# Mutations in a Minibinder for Phosphoribosylpyrophosphate Synthetase

The target is phosphoribosylpyrophosphate synthetase from Cytophagales.

Target sequence: MTMDTVLEIIKKLQDKGYHIDYNKSPNLKKLEKTPQLFKVDEIFRYEGLTDPEDETIVYAISSGINNQKGILVNGYGIYALPEVEEIINKLNAS

Starting minibinder: QARLRYESEDDMEIYARVYYLEALRELRRRGTNTIVLPVLDEDGRYKALAFEKRPGASPRELFERFLRAFRRVISQ

Backbone model:
Amino acid sequence: MTMDTVLEIIKKLQDKGYHIDYNKSPNLKKLEKTPQLFKVDEIFRYEGLTDPEDETIVYAISSGINNQKGILVNGYGIYALPEVEEIINKLNAS
Amino acid sequence: QARLRYESEDDMEIYARVYYLEALRELRRRGTNTIVLPVLDEDGRYKALAFEKRPGASPRELFERFLRAFRRVISQ
């Protein structure tokens, strides 16, 4: 997998105002505790050519109450953070 | 745009996580616990980041160590 494509996606999102790092503990806890206040605006999956474990997933997330925007990044397979997947499931169920 | 990207801790940490995932994948591919990874600084110049994946460290500890190394390298 080439990092350049994922970094370009992140740069484009940051240019659109997505600056909060939702992987950071205080921010991630807000997603976990109050998922109904947030929505997933876009999902980008970058798949490596040779190994499924090379996949990176980028989520663009916005707050419905104050219009703050941020980014959540996760790996796949053995590199996936299980708390992130559970949080995303909660956001989608909201 | 590129310069503002690294003036925020959050912007920088988001980029660091992408490099972190790549470092883990490369360490697995090579079968090693140490790597030197090229990373882009705020000016678009490549810097060499040295990283060691210590056996037994938690995923959180590994990322925090990587983040410290990343901050040091891009501020050079």
């Amino acid at each position: 997998m080439t990092m350049d494509t994922v970094l370009e996606i992140i740069k484009k999102l940051q240019d659109k105002g997505y600056h909060i790092d939702y992987n950071k503990s205080p921010n991630l806890k807000k997603l976990e505790k109050t998922p109904q206040l947030f929505k997933v605006d876009e999902i980008f999956r970058y798949e490596g050519l040779t190994d499924p474990e090379d996949e990176t997933i980028v989520y663009a997330i916005s707050s419905g109450i104050n219009n703050q925007k941020g980014i959540l990044v996760n790996g796949y397979g053995i590199y996936a953070l299980p708390e992130v997947e559970e949080i995303i499931n909660k956001l989608n169920a909201s | 745009q590129a310069r503002l990207r690294y003036e925020s801790e959050d912007d920088m940490e988001i980029y660091a996580r992408v490099y972190y995932l790549e470092a883990l994948r490369e360490l697995r591919r090579r079968g090693t616990n140490t790597i030197v990874l090229p990373v882009l600084d705020e000016d678009g110049r490549y810097k060499a980041l040295a990283f060691e994946k210590r056996p037994g460290a938690s995923p959180r500890e590994l990322f925090e160590r990587f983040l410290r190394a990343f901050r040091r390298v891009i501020s050079q």

Every structure and outcome below is computed by a structure prediction model; no assay has measured binding.

## Trial 1: isoleucine 14 to histidine, leucine 24 to valine

Both positions lie on the binder's first helix. Ile14 packs against the target's Ile10, Asp21 and Ile71, while Leu24 packs against the target's Tyr79. Can the helix take a polar ring at 14 and a shorter side chain at 24?

Result: The pair is predicted to be strongly deleterious, and the starting design stays the current lead. The model no longer settles on a binding arrangement, so there are no new contacts to read. Histidine's polarity probably suits the two target isoleucines poorly, but the mutations are not separated.

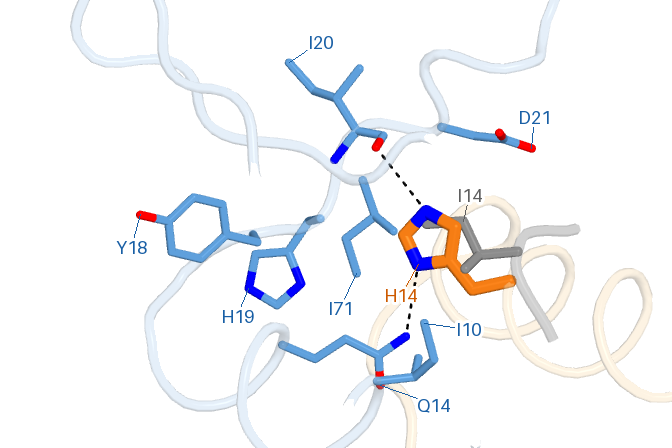
Isoleucine 14 to histidine, with the old side chain gray, the new one orange and target residues, including Ile10, Asp21 and Ile71, blue. Here and below, any dashes link polar atoms that lie close in one sampled model; the text goes by what most predictions agree on, which may be fewer bonds.

## Trial 2: tyrosine 15 to serine, arginine 17 to methionine

On the same helix, Tyr15 packs against the target's Leu7, Ile10 and Gln14. Arg17 lies against the target's Asn23 and Val73. What happens when the first loses its ring and the second its charge?

Result: This double mutant is predicted to destabilize the complex severely; the current lead is unchanged. No reliable interface is modelled. Serine is probably too small to replace tyrosine's broad contact, though methionine's share of the loss is unknown.

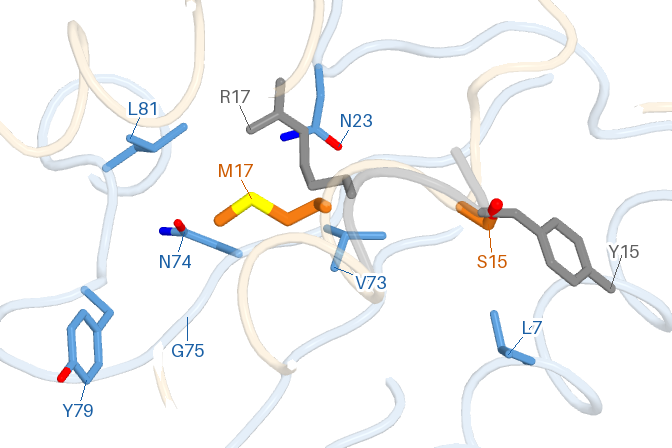
Arginine 17 to methionine and tyrosine 15 to serine, near the target's Leu7, Asn23 and Val73.

## Trial 3: valine 18 to aspartate, glutamate 22 to tyrosine

Val18 sits on the first helix against the target's Val6 and Leu7. One turn along, Glu22 packs against the target's Met3. Would a charge at 18 and an aromatic ring at 22 be accepted?

Result: Together they are predicted to be strongly deleterious, so neither is kept. The predicted binding arrangement is lost. A likely contributor is aspartate's negative charge facing nonpolar target side chains; the effect of Tyr22 cannot be isolated.

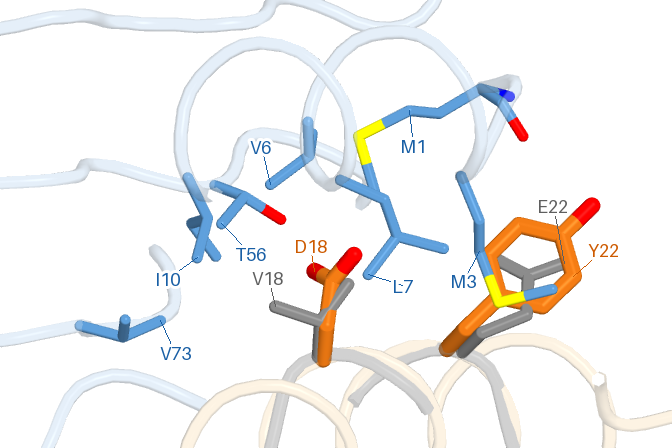
Valine 18 to aspartate and glutamate 22 to tyrosine, laid onto the earlier design's pose near the target's Met3, Val6 and Leu7.

## Trial 4: isoleucine 14 to arginine, arginine 17 to tyrosine, valine 18 to glutamate

Three first-helix positions change at once. Ile14 touches the target's Ile10, Asp21 and Ile71; Arg17 touches its Asn23 and Val73; Val18 touches its Val6 and Leu7. Can this stretch exchange two nonpolar side chains for charged ones?

Result: The model predicts severe destabilization, and the current lead stands. It offers no dependable new contacts. Placing charges at 14 and 18, against largely nonpolar neighbors, is a plausible cause, but the three effects remain entangled.

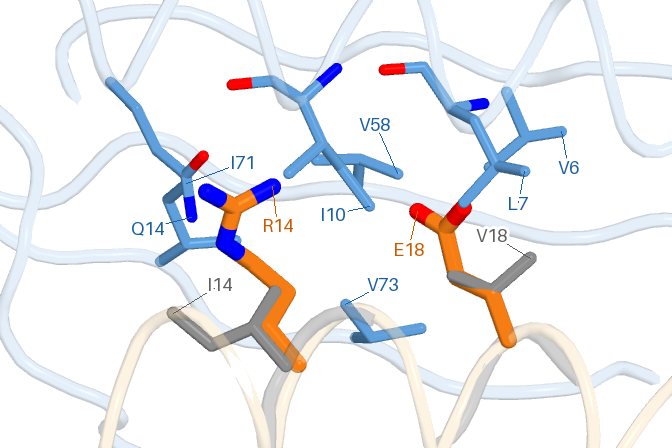
Isoleucine 14 to arginine and valine 18 to glutamate, laid onto the earlier design's pose near the target's Val6, Leu7, Ile10 and Ile71.

## Trial 5: glutamate 22 to aspartate, arginine 25 to glutamine, arginine 28 to glutamate

Farther along the helix, Glu22 packs against the target's Met3. Arg25 packs against its Asp54 and Tyr79 and hydrogen-bonds to Thr56. Arg28 forms salt bridges with the target's Asp51, Glu53 and Asp54, plus a hydrogen bond to Tyr79. Does this end need its positive charges?

Result: The triple mutant is predicted to be strongly deleterious and is set aside. The interface is no longer confidently placed. Glutamate at 28 would bring negative charge to an acidic patch, which probably contributes to the loss.

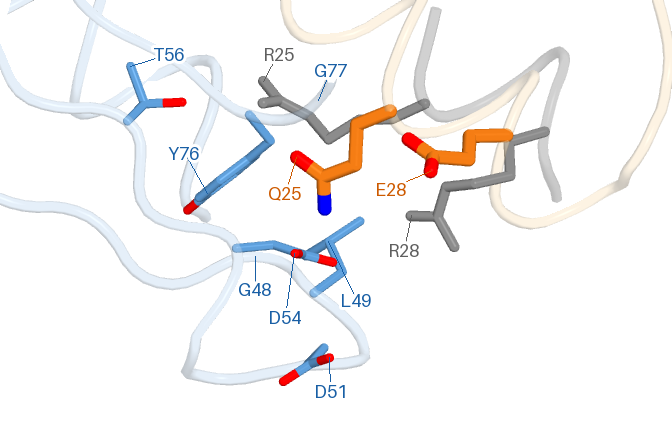
Arginine 25 to glutamine and arginine 28 to glutamate, near the target's Asp51, Asp54 and Thr56.

## Trial 6: isoleucine 14 to histidine, arginine 17 to asparagine

Histidine returns at 14, where Ile14 meets the target's Ile10, Asp21 and Ile71. This time Arg17, beside the target's Asn23 and Val73, becomes the shorter, uncharged asparagine. Does the new partner change the outcome?

Result: Again the pair is predicted to be strongly deleterious, leaving the current lead in place. No stable set of contacts emerges. Histidine's polarity at 14 remains a reasonable suspect, now in two different combinations, yet neither tests it alone.

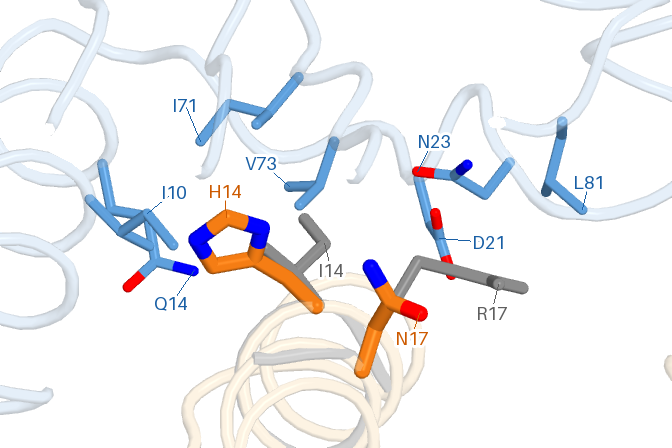
Isoleucine 14 to histidine and arginine 17 to asparagine, laid onto the earlier design's pose near the target's Ile10, Asn23 and Ile71.

## Trial 7: glutamate 9 to tyrosine, leucine 21 to serine, arginine 28 to asparagine

Glu9, early in the helix, has no lasting target contact. Leu21 packs against the target's Gly75, and Arg28 makes the acidic-patch contacts described in Trial 5. Can an added ring at 9 offset smaller, less charged side chains elsewhere?

Result: The combination is predicted to destabilize the complex severely. It yields no trustworthy interface, and the current lead remains. Asparagine cannot form Arg28's salt bridges, a likely part of the problem, while the other two contributions stay unresolved.

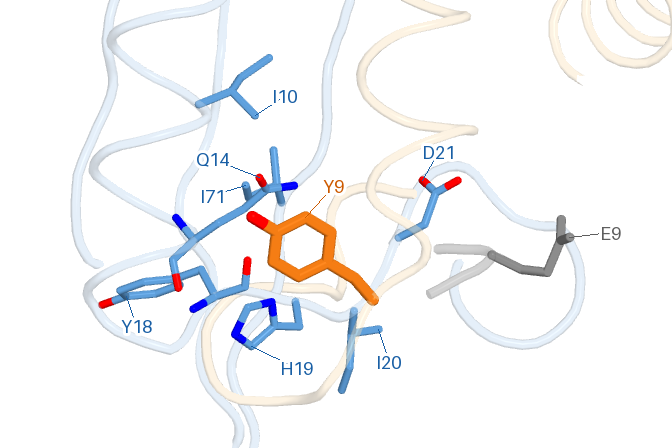
Glutamate 9 to tyrosine, laid onto the earlier design's pose near the target's Gln14, His19 and Asp21.

## Trial 8: aspartate 10 to tyrosine, leucine 24 to tyrosine

Asp10 hydrogen-bonds to the backbone of the target's Asp21, packs there, and forms a salt bridge with the target's Lys24. Leu24 packs against the target's Tyr79. Could two larger aromatic side chains do better?

Result: Both are rejected: the pair is predicted to be strongly deleterious. Tyr10 moves to the target's Gln14 and His19, and Tyr24 to its Ile78. Tyr15 gains a hydrogen bond to the target's Gln14, and Arg17 a salt bridge with its Asp21. Even so, losing Asp10's charge pairing with Lys24 probably hurts.

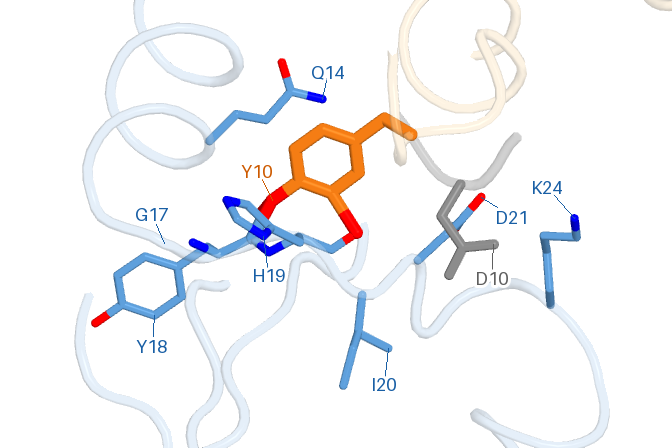
Aspartate 10 to tyrosine, near the target's Gln14, His19, Asp21 and Lys24.

## Trial 9: aspartate 10 to asparagine, tyrosine 15 to lysine, valine 18 to tyrosine

Asp10 still has its bonds to the target's Asp21 and Lys24. Tyr15 packs against the target's Leu7, Ile10 and Gln14, and Val18 against its Val6 and Leu7. Will a neutral side chain at 10, a charge at 15 and a ring at 18 fit?

Result: The prediction is strongly deleterious, and the current lead does not move. No binding arrangement is well supported. Asparagine lacks the charge that pairs with Lys24, one plausible weakness among three untested separately.

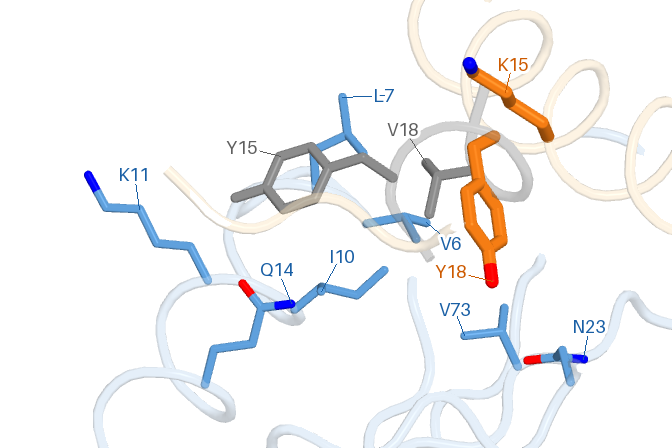
Valine 18 to tyrosine and tyrosine 15 to lysine, near the target's Val6, Leu7, Ile10 and Gln14.

## Trial 10: tyrosine 19 to isoleucine, arginine 25 to leucine

Tyr19 packs against the target's Met3 and Leu7. Arg25 packs against its Asp54 and Tyr79 and hydrogen-bonds to Thr56. Can nonpolar side chains serve at both helix positions?

Result: The mutations are predicted to be deleterious, though less drastically than those before, and are not kept. Ile19 retains Leu7 but loses Met3; Leu25 shifts to the target's Tyr76. Arg28 also loses its salt bridges with Asp51 and Glu53. Leucine's inability to hydrogen-bond to Thr56 probably contributes.

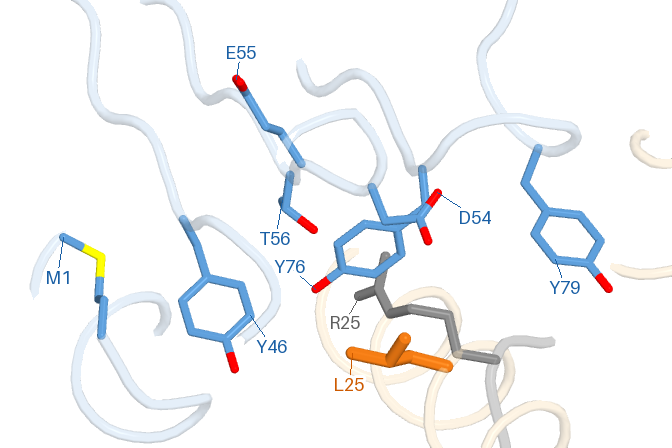
Arginine 25 to leucine, near the target's Asp54, Thr56, Tyr76 and Tyr79.

## Trial 11: arginine 5 to asparagine, proline 59 to glutamine

Now the changes leave the first helix. Arg5, in the opening loop, only grazes the target's Lys11. Pro59, on the second helix, has no steady contact. Is there something to gain at these edges?

Result: The pair is predicted to be beneficial, and both mutations enter the current lead. Asn5 packs against the target's Gln14, and Gln59's side chain hydrogen-bonds to the backbone of Ile78. Tyr15 gains a hydrogen bond to Gln14, while Arg28 loses contacts with Asp54 and Tyr79. Removing Arg5's positive charge from near Lys11 may help, but the credit is shared.

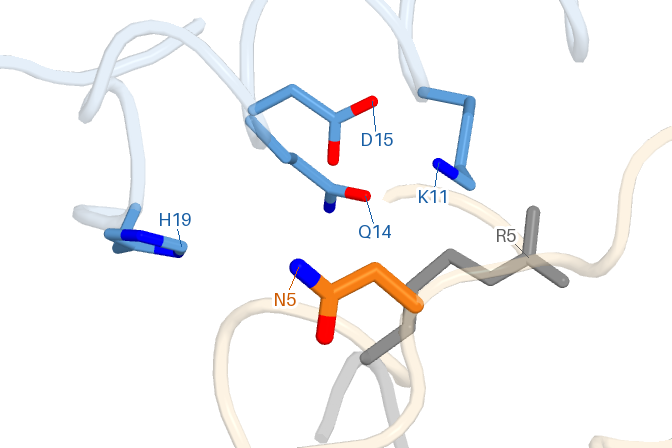
Arginine 5 to asparagine, near the target's Lys11, Gln14 and His19.

## Trial 12: valine 18 to serine, glutamate 22 to phenylalanine, arginine 29 to glutamate

Val18 contacts the target's Val6 and Leu7, Glu22 its Met3, and Arg29, near the helix's end, forms a salt bridge with its Asp54. What follows from a small polar group, a ring and a reversed charge?

Result: Severe destabilization is predicted, so the current lead is retained. The model cannot place the complex with confidence. Glu29 would face Asp54 with like charge, a probable but not isolated cause.

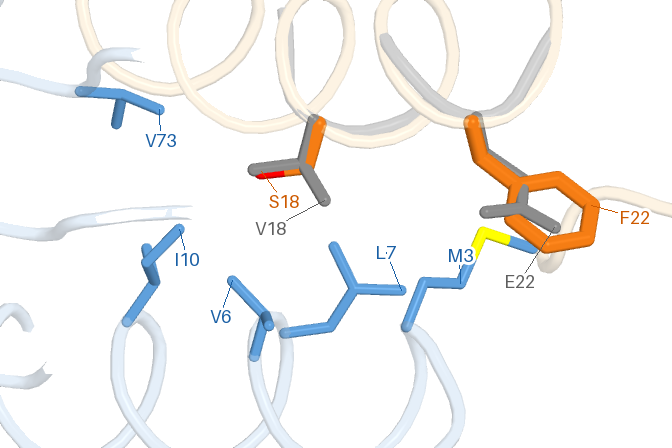
Valine 18 to serine and glutamate 22 to phenylalanine, laid onto the earlier design's pose near the target's Met3, Val6 and Leu7.

## Trial 13: aspartate 10 to glutamine, tyrosine 15 to phenylalanine

Asp10 bonds to the target's Asp21 backbone and Lys24. Tyr15 packs against the target's Leu7, Ile10 and Gln14, now with a hydrogen bond to Gln14. How much do the charge and the hydroxyl matter?

Result: The pair is predicted to be deleterious and is dropped. Gln10 makes only slight contact with the target's His19, Ile20 and Asp21. Phe15 keeps the packing and adds Lys11, but not the hydrogen bond. Loss of these polar interactions is the likely reason, without a verdict on either mutation alone.

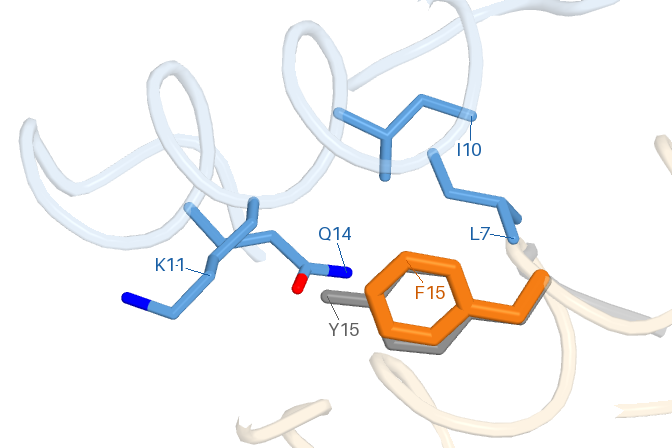
Tyrosine 15 to phenylalanine, near the target's Leu7, Ile10, Lys11 and Gln14.

## Trial 14: aspartate 11 to lysine, leucine 21 to methionine

Asp11 packs against and hydrogen-bonds to the target's Gln14 and His19; its backbone also bonds to Gln14. Leu21 packs against the target's Gly75. Does reversing the charge at 11 matter?

Result: The change is predicted to be neutral, and the current lead is kept. Lys11 preserves the packing and backbone bond, and Met21 reaches the target's Thr56, Val73 and Asn74. Asp10, however, loses its contacts with Asp21. Gains and losses may balance.

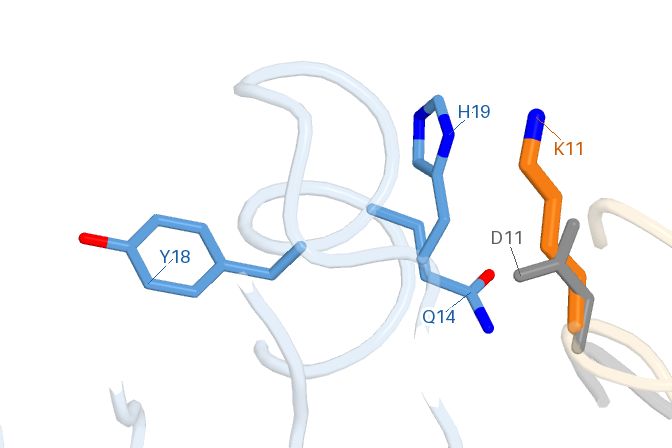
Aspartate 11 to lysine, near the target's Gln14, Tyr18 and His19.

## Trial 15: aspartate 11 to leucine, tyrosine 19 to phenylalanine, leucine 21 to valine

Asp11 has the same bonds to the target's Gln14 and His19, Tyr19 packs against its Met3 and Leu7, and Leu21 against its Gly75. Can all three be nonpolar?

Result: This set is predicted to be deleterious and goes no further. Leu11 and Phe19 keep their packing, and Val21 adds Thr56. Elsewhere, Asp10 loses its bond to Asp21's backbone and Arg25 its packing on Tyr79. Leu11 cannot make Asp11's side-chain hydrogen bonds, but the contacts do not single out a cause.

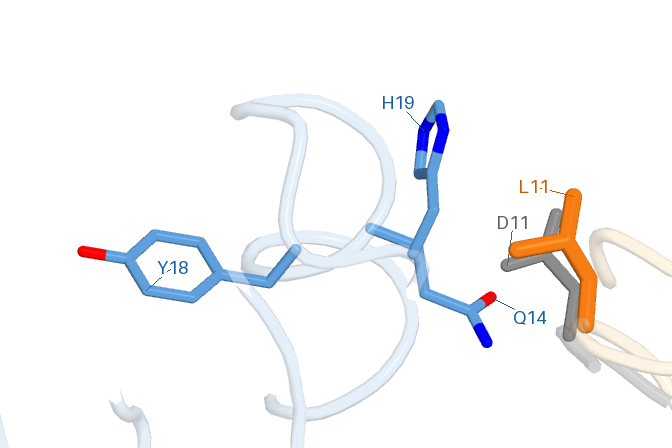
Aspartate 11 to leucine, near the target's Gln14, Tyr18 and His19.

## Trial 16: aspartate 11 to methionine, leucine 21 to histidine

The same Asp11 and Leu21 contacts are at stake. Would a flexible nonpolar side chain at 11 and a polar ring at 21 tip the balance?

Result: Predicted binding is essentially unchanged, a neutral outcome, so neither mutation is adopted. Met11 still packs against the target's Gln14 and His19 but loses the hydrogen bonds. His21 touches Thr56 and Asn74. These polar neighbors may tolerate histidine.

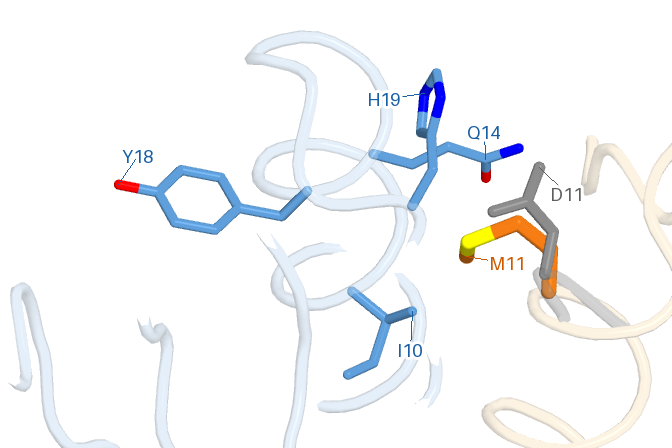
Aspartate 11 to methionine, near the target's Ile10, Gln14 and His19.

## Trial 17: alanine 2 to phenylalanine, arginine 60 to glutamate

Ala2 lies in the opening loop and Arg60 on the second helix; neither steadily contacts the target. Can a large ring at 2 find a surface?

Result: The pair is predicted to stabilize the complex, and both mutations join the current lead. Phe2 packs against the target's Leu7 and Glu8; Glu60 remains without contact. Phenylalanine's larger nonpolar surface is the likelier source of the gain, though Glu60 is not ruled out.

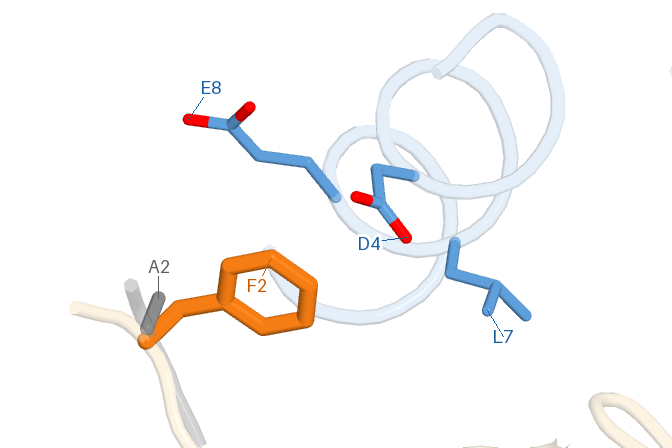
Alanine 2 to phenylalanine, near the target's Asp4, Leu7 and Glu8.

## Trial 18: aspartate 10 to asparagine, arginine 17 to lysine, valine 18 to asparagine

In the current lead, Asp10 pairs with the target's Lys24, Arg17 pairs with its Asp21 and packs on Asn23, and Val18 packs against its Met3, Val6 and Leu7. Are these milder substitutions tolerated?

Result: No: they are predicted to be strongly deleterious together, and none is kept. The modelled interface falls apart. Polar Asn18 against nonpolar side chains is a plausible contributor, as is the lost charge at 10.

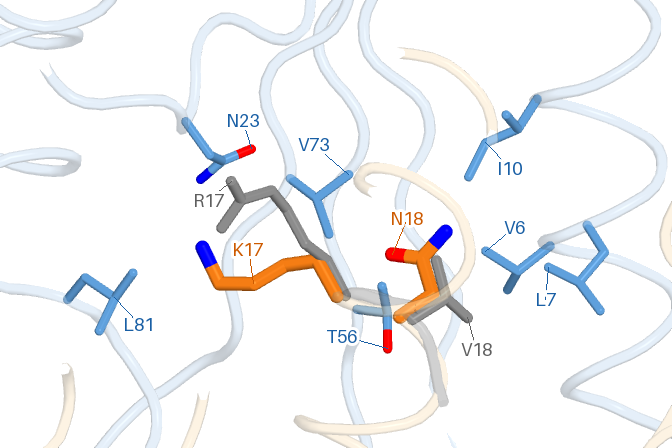
Valine 18 to asparagine and arginine 17 to lysine, laid onto the earlier design's pose near the target's Val6, Leu7, Asn23 and Val73.

## Trial 19: leucine 4 to proline, glutamate 13 to arginine, valine 18 to alanine

Leu4, in the opening loop, packs against the target's Leu7. Glu13, on the first helix, pairs with its Lys24 but sits near Asp21, a like charge. Val18 packs against its Met3, Val6 and Leu7. What if all three change?

Result: The trio is predicted to be beneficial, and all three mutations are carried forward. Pro4 has no steady contact and Ala18 makes only light ones. Arg13 instead pairs with Asp21 and packs on Lys24, despite their like charge. Arg3 and Asn5 gain backbone hydrogen bonds to the target's Lys11 and Gln14. These new bonds may offset the lost packing, but no single mutation earns the credit.

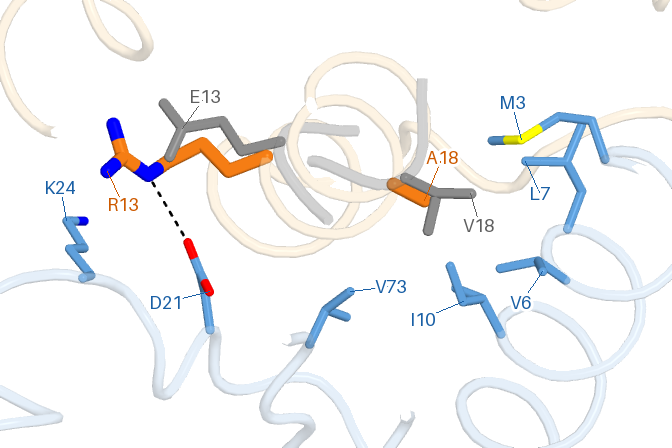
Valine 18 to alanine and glutamate 13 to arginine, near the target's Val6, Leu7, Asp21 and Lys24.

## The final design

The design from Trial 19 is the overall best, predicted to be far better than the start. It carries Phe2, Pro4, Asn5, Arg13, Ala18, Gln59 and Glu60.

Final sequence: QFRPNYESEDDMRIYARAYYLEALRELRRRGTNTIVLPVLDEDGRYKALAFEKRPGASQEELFERFLRAFRRVISQ

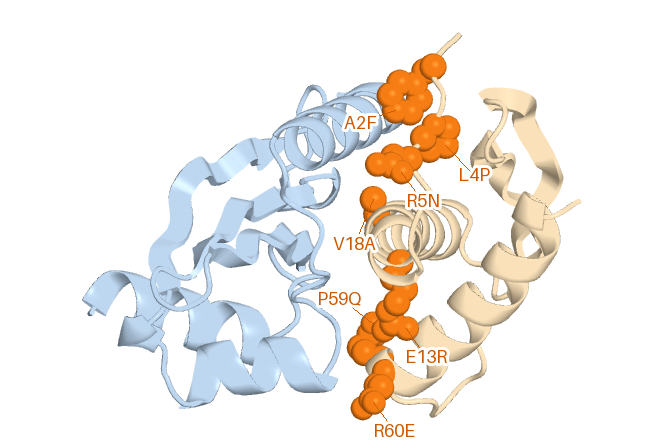
The whole final complex, with the target pale blue, the binder pale orange and the side chains that differ from the start as orange spheres.

## What this target wants from a binder

The predictions favor a first helix with a nonpolar face. Ile14 suits the target's Ile10 and Ile71; histidine and arginine there appear only in failed combinations. At 18, a small nonpolar side chain is the safest reading: valine works and alanine is tolerated in a winning trio, while polar, charged and bulky replacements all occur in losing sets. Tyr15 and Tyr19 are best kept, for their packing and, at 15, a hydrogen bond to Gln14.

Charge should complement the target. Asp10 answers Lys24, and every replacement tried there sits in a losing set. Arg25, Arg28 and Arg29 face the acidic stretch around Asp51 to Asp54, where neutral or negative substitutes are best avoided. Arg17 also looks worth keeping, although even lysine failed there in company, so charge alone does not explain its role. Arg13 is promising beside Asp21, with its credit shared.

Some positions are more forgiving. Position 11 accepts lysine or methionine, and 21 methionine or histidine, in neutral pairs. The opening loop is a place to gain contacts: a large nonpolar ring at 2 and a small polar side chain at 5 are both favored, each with the caution that it arrived alongside another mutation.